# Editing a minibinder against a mismatch-specific DNA glycosylase

The starting design is a 72-residue minibinder that rests mainly on its second helix against the target, a mismatch-specific DNA glycosylase from Alphaproteobacteria. All structures and binding outcomes here are predictions, with no experiments to support them.

Target sequence: MSILPDILAPGLDVVFCGSAAGAVSARVGAYYAGPGNRFWPTLTRVGLTPVELPPERFRELPNYGLGLTDLCQTASGADAALPAGGDDPAALAAKMRRYTPRVLAFVGKRPAKVFLGSRQVVTGRQPESPFPDIDVFVLPSPSGAARGSWDLAPWQELAAHVGRHRSHPAGDTP

Starting design: MLAGFARLFAFFRRIVRAAASSGLDSDALRHYFFFVFKVFARRIDSSLSDEEVKSLYRLFLSLYDDDDDDDD

The two are predicted to dock like this:
């Protein structure tokens, strides 16, 4: 049973994939709920949501073409770092094949390194994707613990990419 | 060189079998498995062309299917 539920649907613009729920997020049952976490204000700041949602309204993200999952769904906080691990990259790949979002965006370098098999990753749009129809981004972690290394630019790049390649509707062929 | 690829095949077989044991459809995951296989193969020999990687991957699949059938 997953600590936080997946927020997935067909045709989303972006699915965000973190490493695992932090201890506070697991306790309150909401993504990116830890103190100092920049996830929610950043979505609004870069234009991915029109208003800042509180973490407990994370189930509304598909209304904005956004989804949520984690690489490890069976452990949280310090337990997620254990070698016995709950990382499940094959399950993530299966979800991407099933729901086919336009972008898979890793929140932090760690989940990207695990999923892509890479020892080193650079934030931003990745030059190669394991999926022919899904772009991959790696984003700086919005965690309060990562405050000194925070960089908005890859998040802005993502938002600009989504704006050029919207799932559709009026912008089918901009 | 051949010894390195034998270790790659053995390692990657465990990854694919773990996914199957979790109930995941390995055919649906072929693009992902090929991507990861390519990353590891090029760690062994960074000069591999795309066609050489594809040939190694097809060989892996051939050997994996035979081993899987033999053990069942």
């Amino acid at each position: 049973m997953s600590i936080l539920p997946d927020i997935l649907a067909p045709g989303l613009d972006v699915v965000f994939c973190g490493s695992a729920a932090g201890a506070v997020s697991a306790r309150v049952g909401a993504y990116y709920a830890g103190p100092g976490n920049r996830f929610w204000p950043t979505l609004t700041r870069v234009g991915l949501t029109p208003v800042e949602l509180p973490p407990e309204r994370f189930r509304e993200l598909p209304n904005y073409g956004l989804g949520l999952t984690d690489l490890c769904q069976t452990a949280s906080g310090a337990d997620a770092a254990l070698p016995a691990g709950g990382d499940d990259p094959a399950a993530l790949a299966a979800k991407m094949r099933r729901y086919t979002p336009r972008v898979l965006a890793f929140v932090g370098k760690r989940p990207a390194k695990v999923f892509l098999g890479s020892r080193q990753v650079v934030t931003g749009r990745q030059p190669e994707s394991p999926f022919p129809d899904i772009d991959v981004f790696v984003l700086p972690s919005p965690s309060g613990a990562a405050r000194g290394s925070w960089d908005l630019a890859p998040w802005q790049e993502l938002a600009a990419h989504v704006g050029r390649h919207r799932s559709h509707p009026a912008g089918d062929t901009p | 060189m051949l010894a390195g690829f034998a270790r790659l095949f053995a390692f990657f077989r465990r990854i694919v079998r773990a996914a199957a044991s979790s109930g995941l459809d390995s055919d649906a995951l072929r693009h992902y498995f090929f991507f990861v296989f390519k990353v590891f193969a090029r760690r062994i020999d960074s000069s591999l062309s795309d066609e050489e990687v594809k040939s190694l991957y097809r060989l892996f699949l051939s050997l994996y299917d035979d081993d899987d059938d033999d053990d069942d």

The binder's L24, in the loop before helix 2, and L29, within that helix, cover a helical patch of target alanines: A90, A91, A93 and A94. Next along helix 2, Y32 lies against the target's P89, A93, F115 and P130 and hydrogen-bonds to the F115 backbone. The binder's F35 meets target L116 and the loop from E128 to P130, while its K38 forms a salt bridge with E128. Further on, binder R43 hydrogen-bonds to the backbone of target G117 and lies against the similarly charged R119.

Each trial edits the best design so far, called the reference, and is compared with it. Edited positions always belong to the binder.

## Trial 1: L29G/K38Y

L29G/K38Y is expected to reduce affinity. Glycine removes the leucine side chain that covers target A90, A93 and A94, and it also tends to destabilize helices. Tyrosine cannot replace the lysine's salt bridge to target E128. The variant cannot be placed reliably, and either edit could be responsible. The starting design remains the reference.

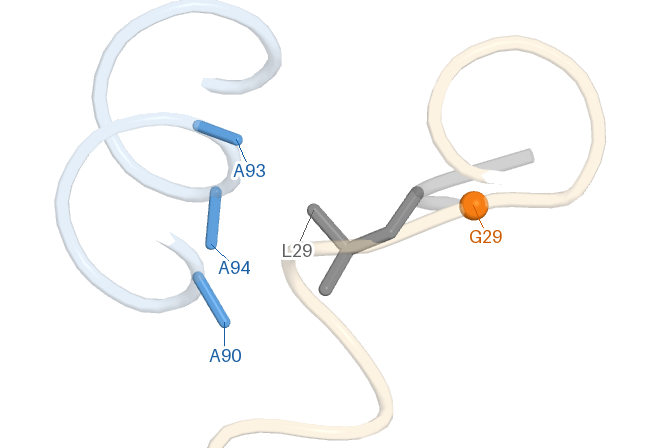
L29G overlaid on the reference pose near target A90, A93 and A94, with the old side chain in gray, the new in orange and target residues in blue. Throughout, dashed lines are the polar contacts of just the one model drawn; the text follows the consensus of the predictions, so the two can differ.

## Trial 2: A28D

The A28D variant is expected to be a weaker binder. The alanine, in helix 2, only grazes target R97. Aspartate might seem a natural partner for arginine, but no dependable pose emerges to show such a pair. Its charge may be awkward beside the alanine patch, or its lower helix propensity may matter. A28 stays.

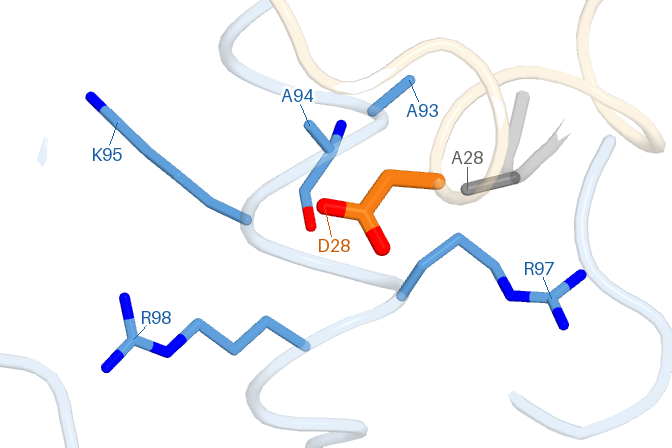
A28D overlaid on the reference pose, with target A93, A94, K95, R97 and R98.

## Trial 3: L29D/K38E

L29D/K38E is predicted to be harmful. With the variant's position uncertain, the old contacts are the only guide: aspartate would bring a charge onto the nonpolar target alanines, and glutamate would turn the attraction to target E128 into repulsion. The two effects cannot be separated, and neither edit is kept.

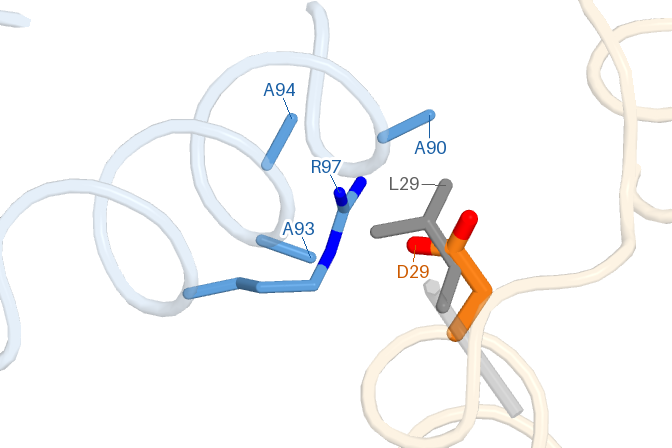
L29D beside target A90, A93, A94 and R97.

## Trial 4: F35W/K38L

Together, F35W and K38L are expected to lower affinity. F35 fits against target L116, E128, S129 and P130, where the larger tryptophan may lack room. Leucine gives up the salt bridge to E128. No reliable pose results, and the reference is unchanged. Every replacement of K38 so far has come with a second edit, so the bridge's own value is unresolved.

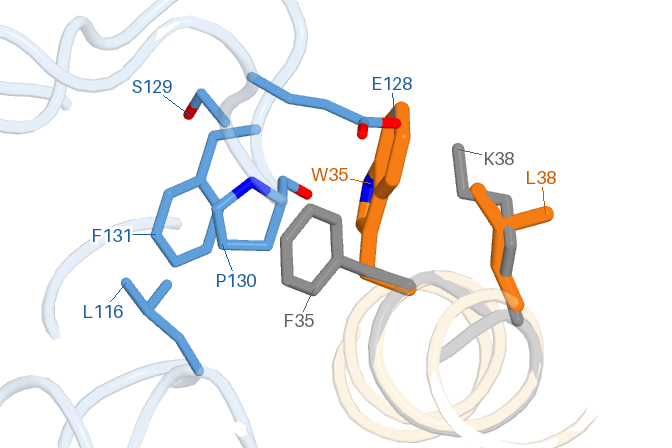
F35W and K38L overlaid on the reference pose, with target L116 and E128 through F131.

## Trial 5: D27E

D27E is expected to enhance affinity. Neither residue makes a lasting contact with the target from this helix 2 position, and binder L24 even loses its contact with target A91, so the contacts do not explain the gain. Glutamate keeps the charge and generally suits helices better than aspartate, which may help. This variant becomes the reference.

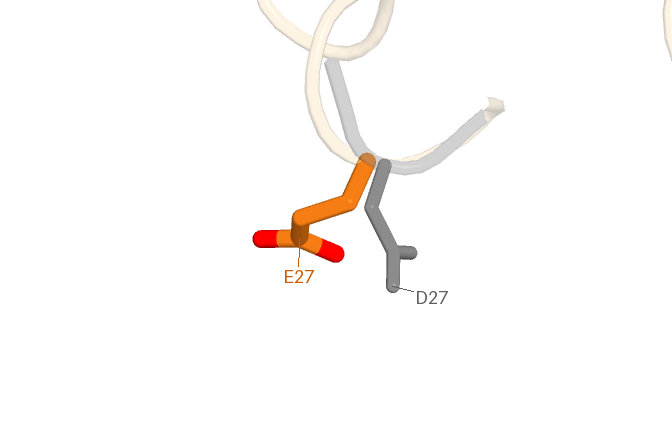
D27E, with no target residue near enough to be drawn.

## Trial 6: L24Y/R43Q

The L24Y/R43Q variant is expected to be a much weaker binder. Tyrosine puts a large ring where the loop leucine touches target A90. Glutamine removes the like charge beside target R119, but also shortens the side chain that hydrogen-bonds to the target's G117 backbone. The modelled placement is unreliable, and this pair alone cannot show which edit matters. Both are dropped.

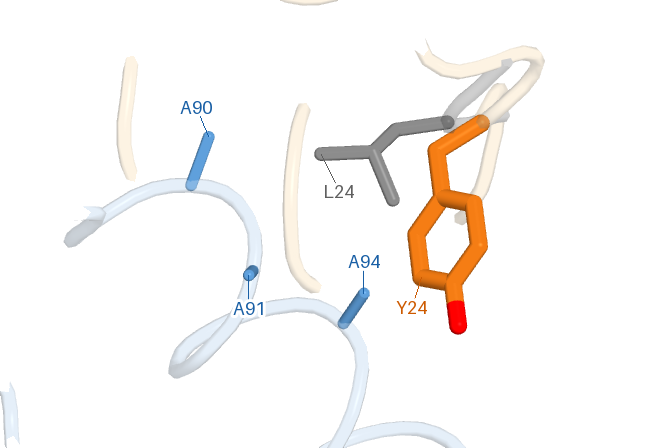
L24Y overlaid on the reference pose near target A90, A91 and A94.

## Trial 7: R43Q

On its own, R43Q is predicted to be very harmful. Again no trustworthy pose is found. In this reference, the arginine's hydrogen bond to target G117 and its contact with target R119 may outweigh the repulsion. Since this edit suffices for a large predicted loss, trial 6 says little about L24Y. R43 stays in the reference.

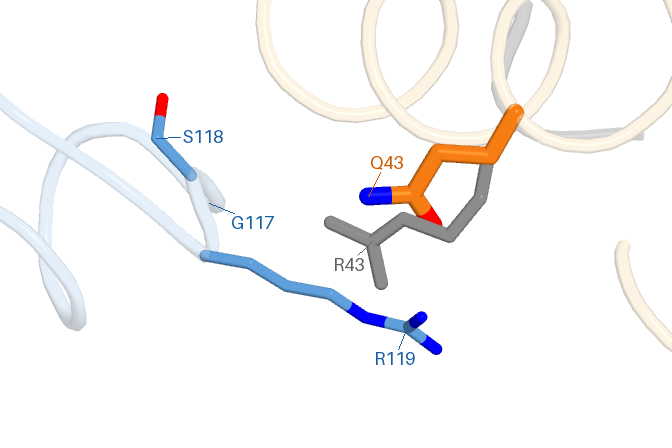
R43Q overlaid on the reference pose, with target G117, S118 and R119.

## Trial 8: V39E

V39E is expected to reduce affinity sharply. The valine, in helix 2, rests against target G117. Because glycine has no side chain, this is a close approach to the backbone, probably a poor place for a carboxylate that needs water or a positive partner. Nearby target E128 could add repulsion, though the variant's pose is too uncertain to tell. V39 is retained.

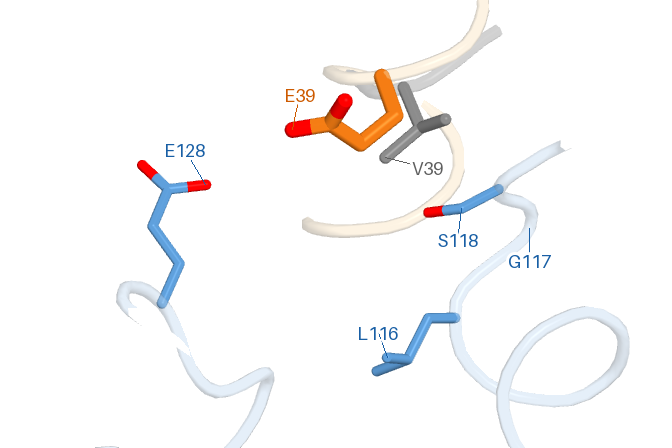
V39E overlaid on the reference pose, with target L116, G117, S118 and E128.

## Trial 9: Y32F

Y32F is predicted to be highly harmful. Phenylalanine keeps the ring that lies among target P89, A93, F115 and P130, and lacks only the hydroxyl. The variant nevertheless has no dependable pose, which suggests that the tyrosine's hydrogen bond to the target's F115 backbone is an important anchor. Y32 stays.

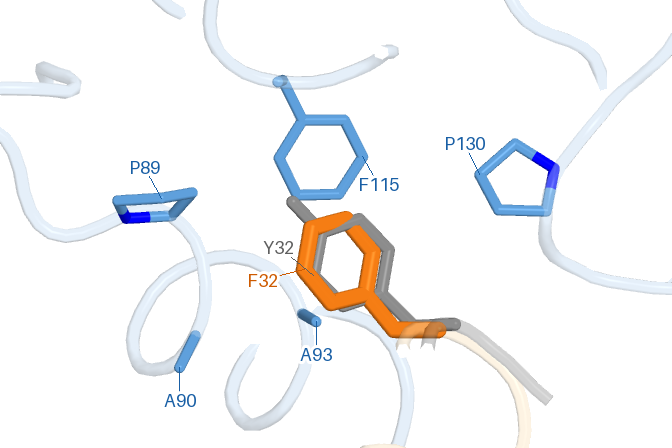
Y32F overlaid on the reference pose among target P89, A90, A93, F115 and P130.

## Trial 10: V36R

With V36R, the design is expected to be a stronger binder. The valine, one helical turn beyond Y32, only brushes target F115, whereas arginine lies against target L116 and G117. No salt bridge appears, so the likely benefit is reach: a long side chain can cover more surface while leaving its charged tip in water. R36 joins E27 in the reference.

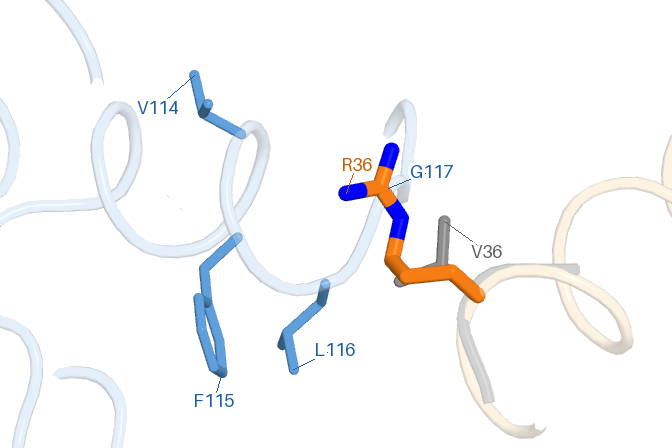
V36R beside target V114, F115, L116 and G117.

## Trial 11: S22R/R43Q

S22R/R43Q is expected to improve affinity. In helix 1, serine has no persistent target contact, while arginine forms a salt bridge with target D88. At position 43, the current reference's arginine no longer hydrogen-bonds to target G117. Glutamine restores that bond and keeps the contact with target R119, without the like charge.

The contrast with trial 7 suggests that R43Q depends on its surroundings, which now include R36 and R22. Neither new edit can be credited alone, and both are carried forward.

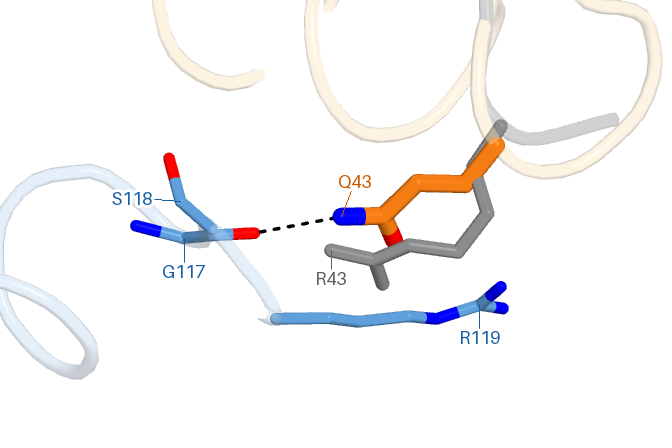
R43Q beside target G117, S118 and R119.

## Trial 12: L29W/Y32F

The L29W/Y32F variant is expected to be a far weaker binder. Tryptophan may crowd target A93 and A94, which the leucine covers, and phenylalanine again forfeits the hydrogen bond to target F115. The placement is doubtful. Because Y32F alone gave a large predicted loss earlier, the tryptophan need not be the cause. The reference is unchanged.

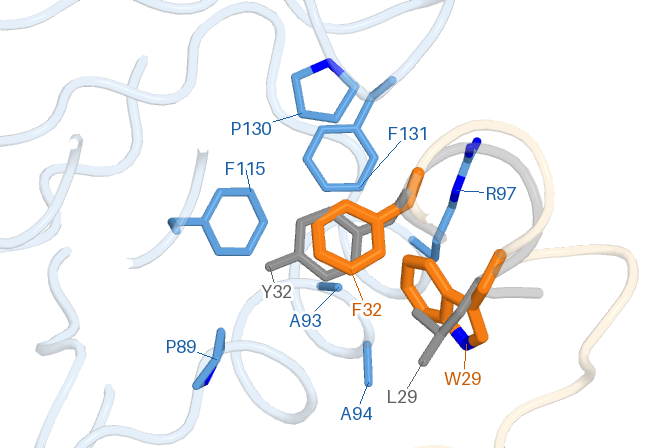
Y32F and L29W among target P89, A93, A94, R97, F115 and P130.

## Trial 13: L29F/R36N

L29F/R36N is expected to reduce affinity greatly. Phenylalanine is bulkier and more rigid than the leucine against target A93 and A94. Asparagine, like the original valine, may be too short to match the arginine's contacts with target L116 and G117. No reliable pose is available to test either idea, and both edits are discarded.

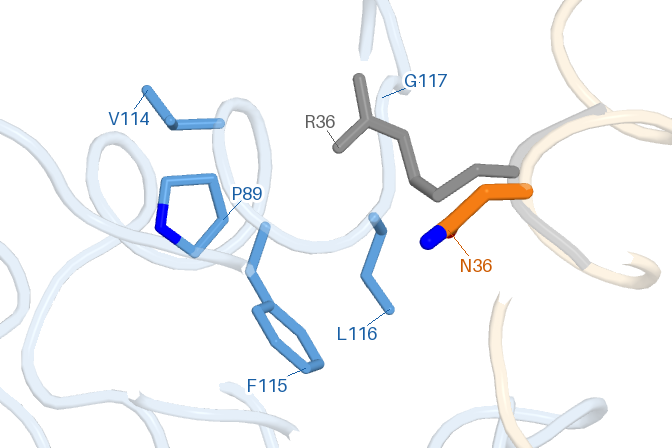
R36N overlaid on the reference pose, with target P89 and V114 through G117.

## Trial 14: F12M/R22E

F12M/R22E is predicted to be helpful. Position 12, in helix 1, has no steady contact with the target before or after. At position 22, the salt bridge with target D88 gives way to a pair of neighboring negative charges. The contacts do not explain the gain, which might come from changes within the binder. The bridge is evidently dispensable here, and both edits enter the reference.

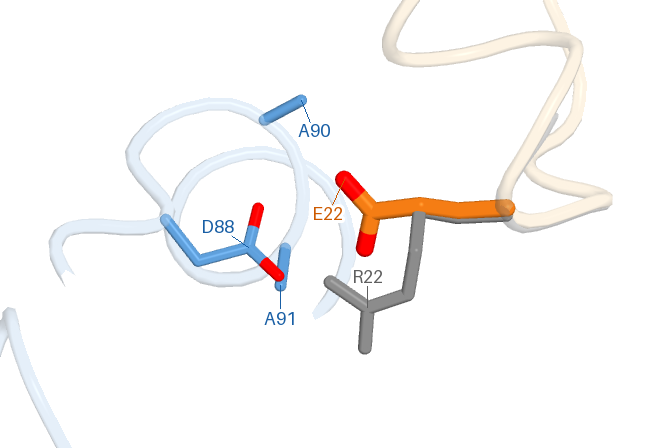
R22E beside target D88, A90 and A91.

## Trial 15: E22Q

E22Q is predicted to be harmless, leaving affinity about the same. Glutamine replaces the like-charge pairing with a hydrogen bond to target D88. That looks more favorable, but polar contacts at the edge of an interface compete with water and may be worth little. The reference keeps E22.

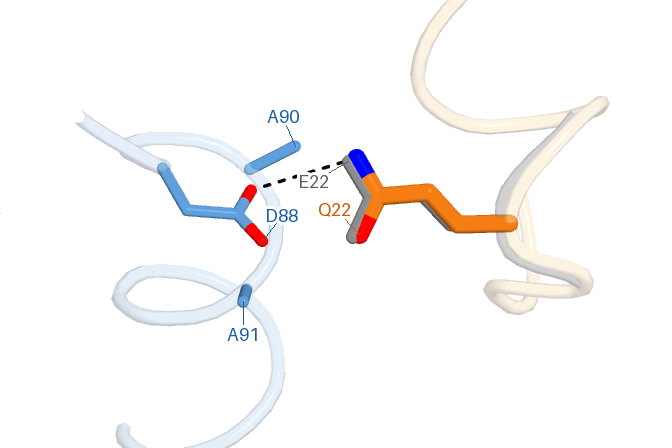
E22Q beside target D88, A90 and A91.

## Trial 16: L24H

L24H is expected to weaken binding. Histidine keeps the leucine's contact with target A90 and adds one with A94, but binder A28 loses its contact with target R97. The more polar ring may suit the alanine patch less well, or may shift the start of helix 2. L24 is retained.

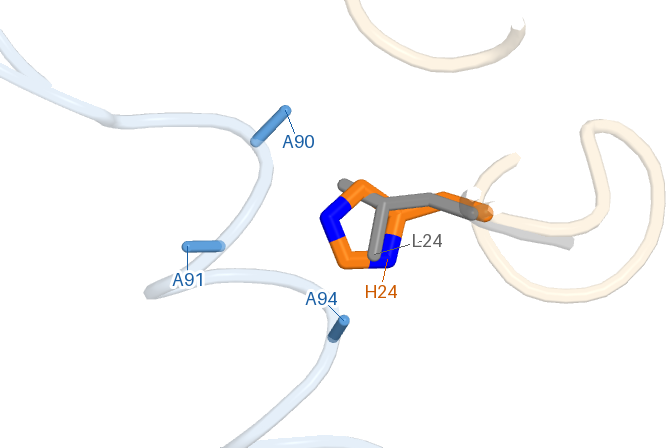
L24H beside target A90, A91 and A94.

## The resulting design

The best design is the one from trial 14, carrying F12M/S22E/D27E/V36R/R43Q. It is expected to be a much stronger binder than the starting design, and its interface is predicted with confidence.

Final design: MLAGFARLFAFMRRIVRAAASEGLDSEALRHYFFFRFKVFARQIDSSLSDEEVKSLYRLFLSLYDDDDDDDD

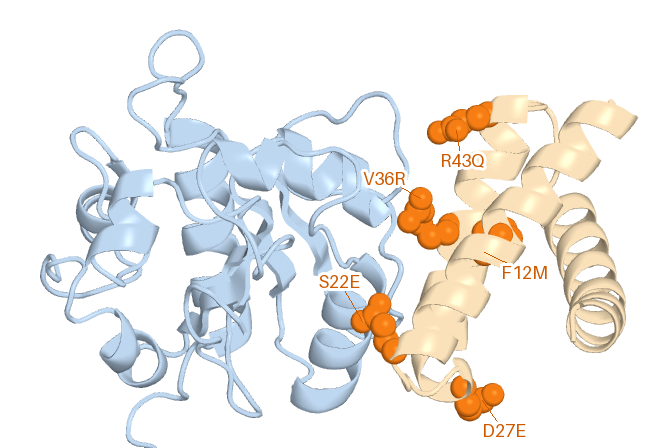
The final complex, with the target in pale blue, the binder in pale orange and side chains that differ from the start as orange spheres.

## What this target wants from a binder

The predictions favor a helix that combines nonpolar contact with hydrogen bonds to the target's backbone. At its center, binder position 32 calls for tyrosine, whose hydroxyl can reach the backbone of target F115. Position 36 favors the long arginine against target L116 and G117, and position 39 favors compact valine over glutamate beside G117. Glutamine at position 43 hydrogen-bonds to G117 without repelling target R119, but is favored only in the company of R36 and an edited position 22.

Over the target's alanine patch and R97, the models favor the binder's nonpolar L24, A28 and L29. On the target's loop from E128 to P132, the best design uses H31 against P132, the aromatic F35 and the E128 salt bridge from K38. Support for L29, F35 and K38 comes only from paired edits, and H31 is untested. Away from the center, glutamate is preferred to aspartate at binder position 27, while position 22 accepts glutamate or glutamine.

The predictions argue against removing the Y32 hydroxyl, placing acids at binder positions 28 or 39, and replacing L24 with histidine. They also caution against judging an edit by charge pairing alone, since the best design has no salt bridge to target D88.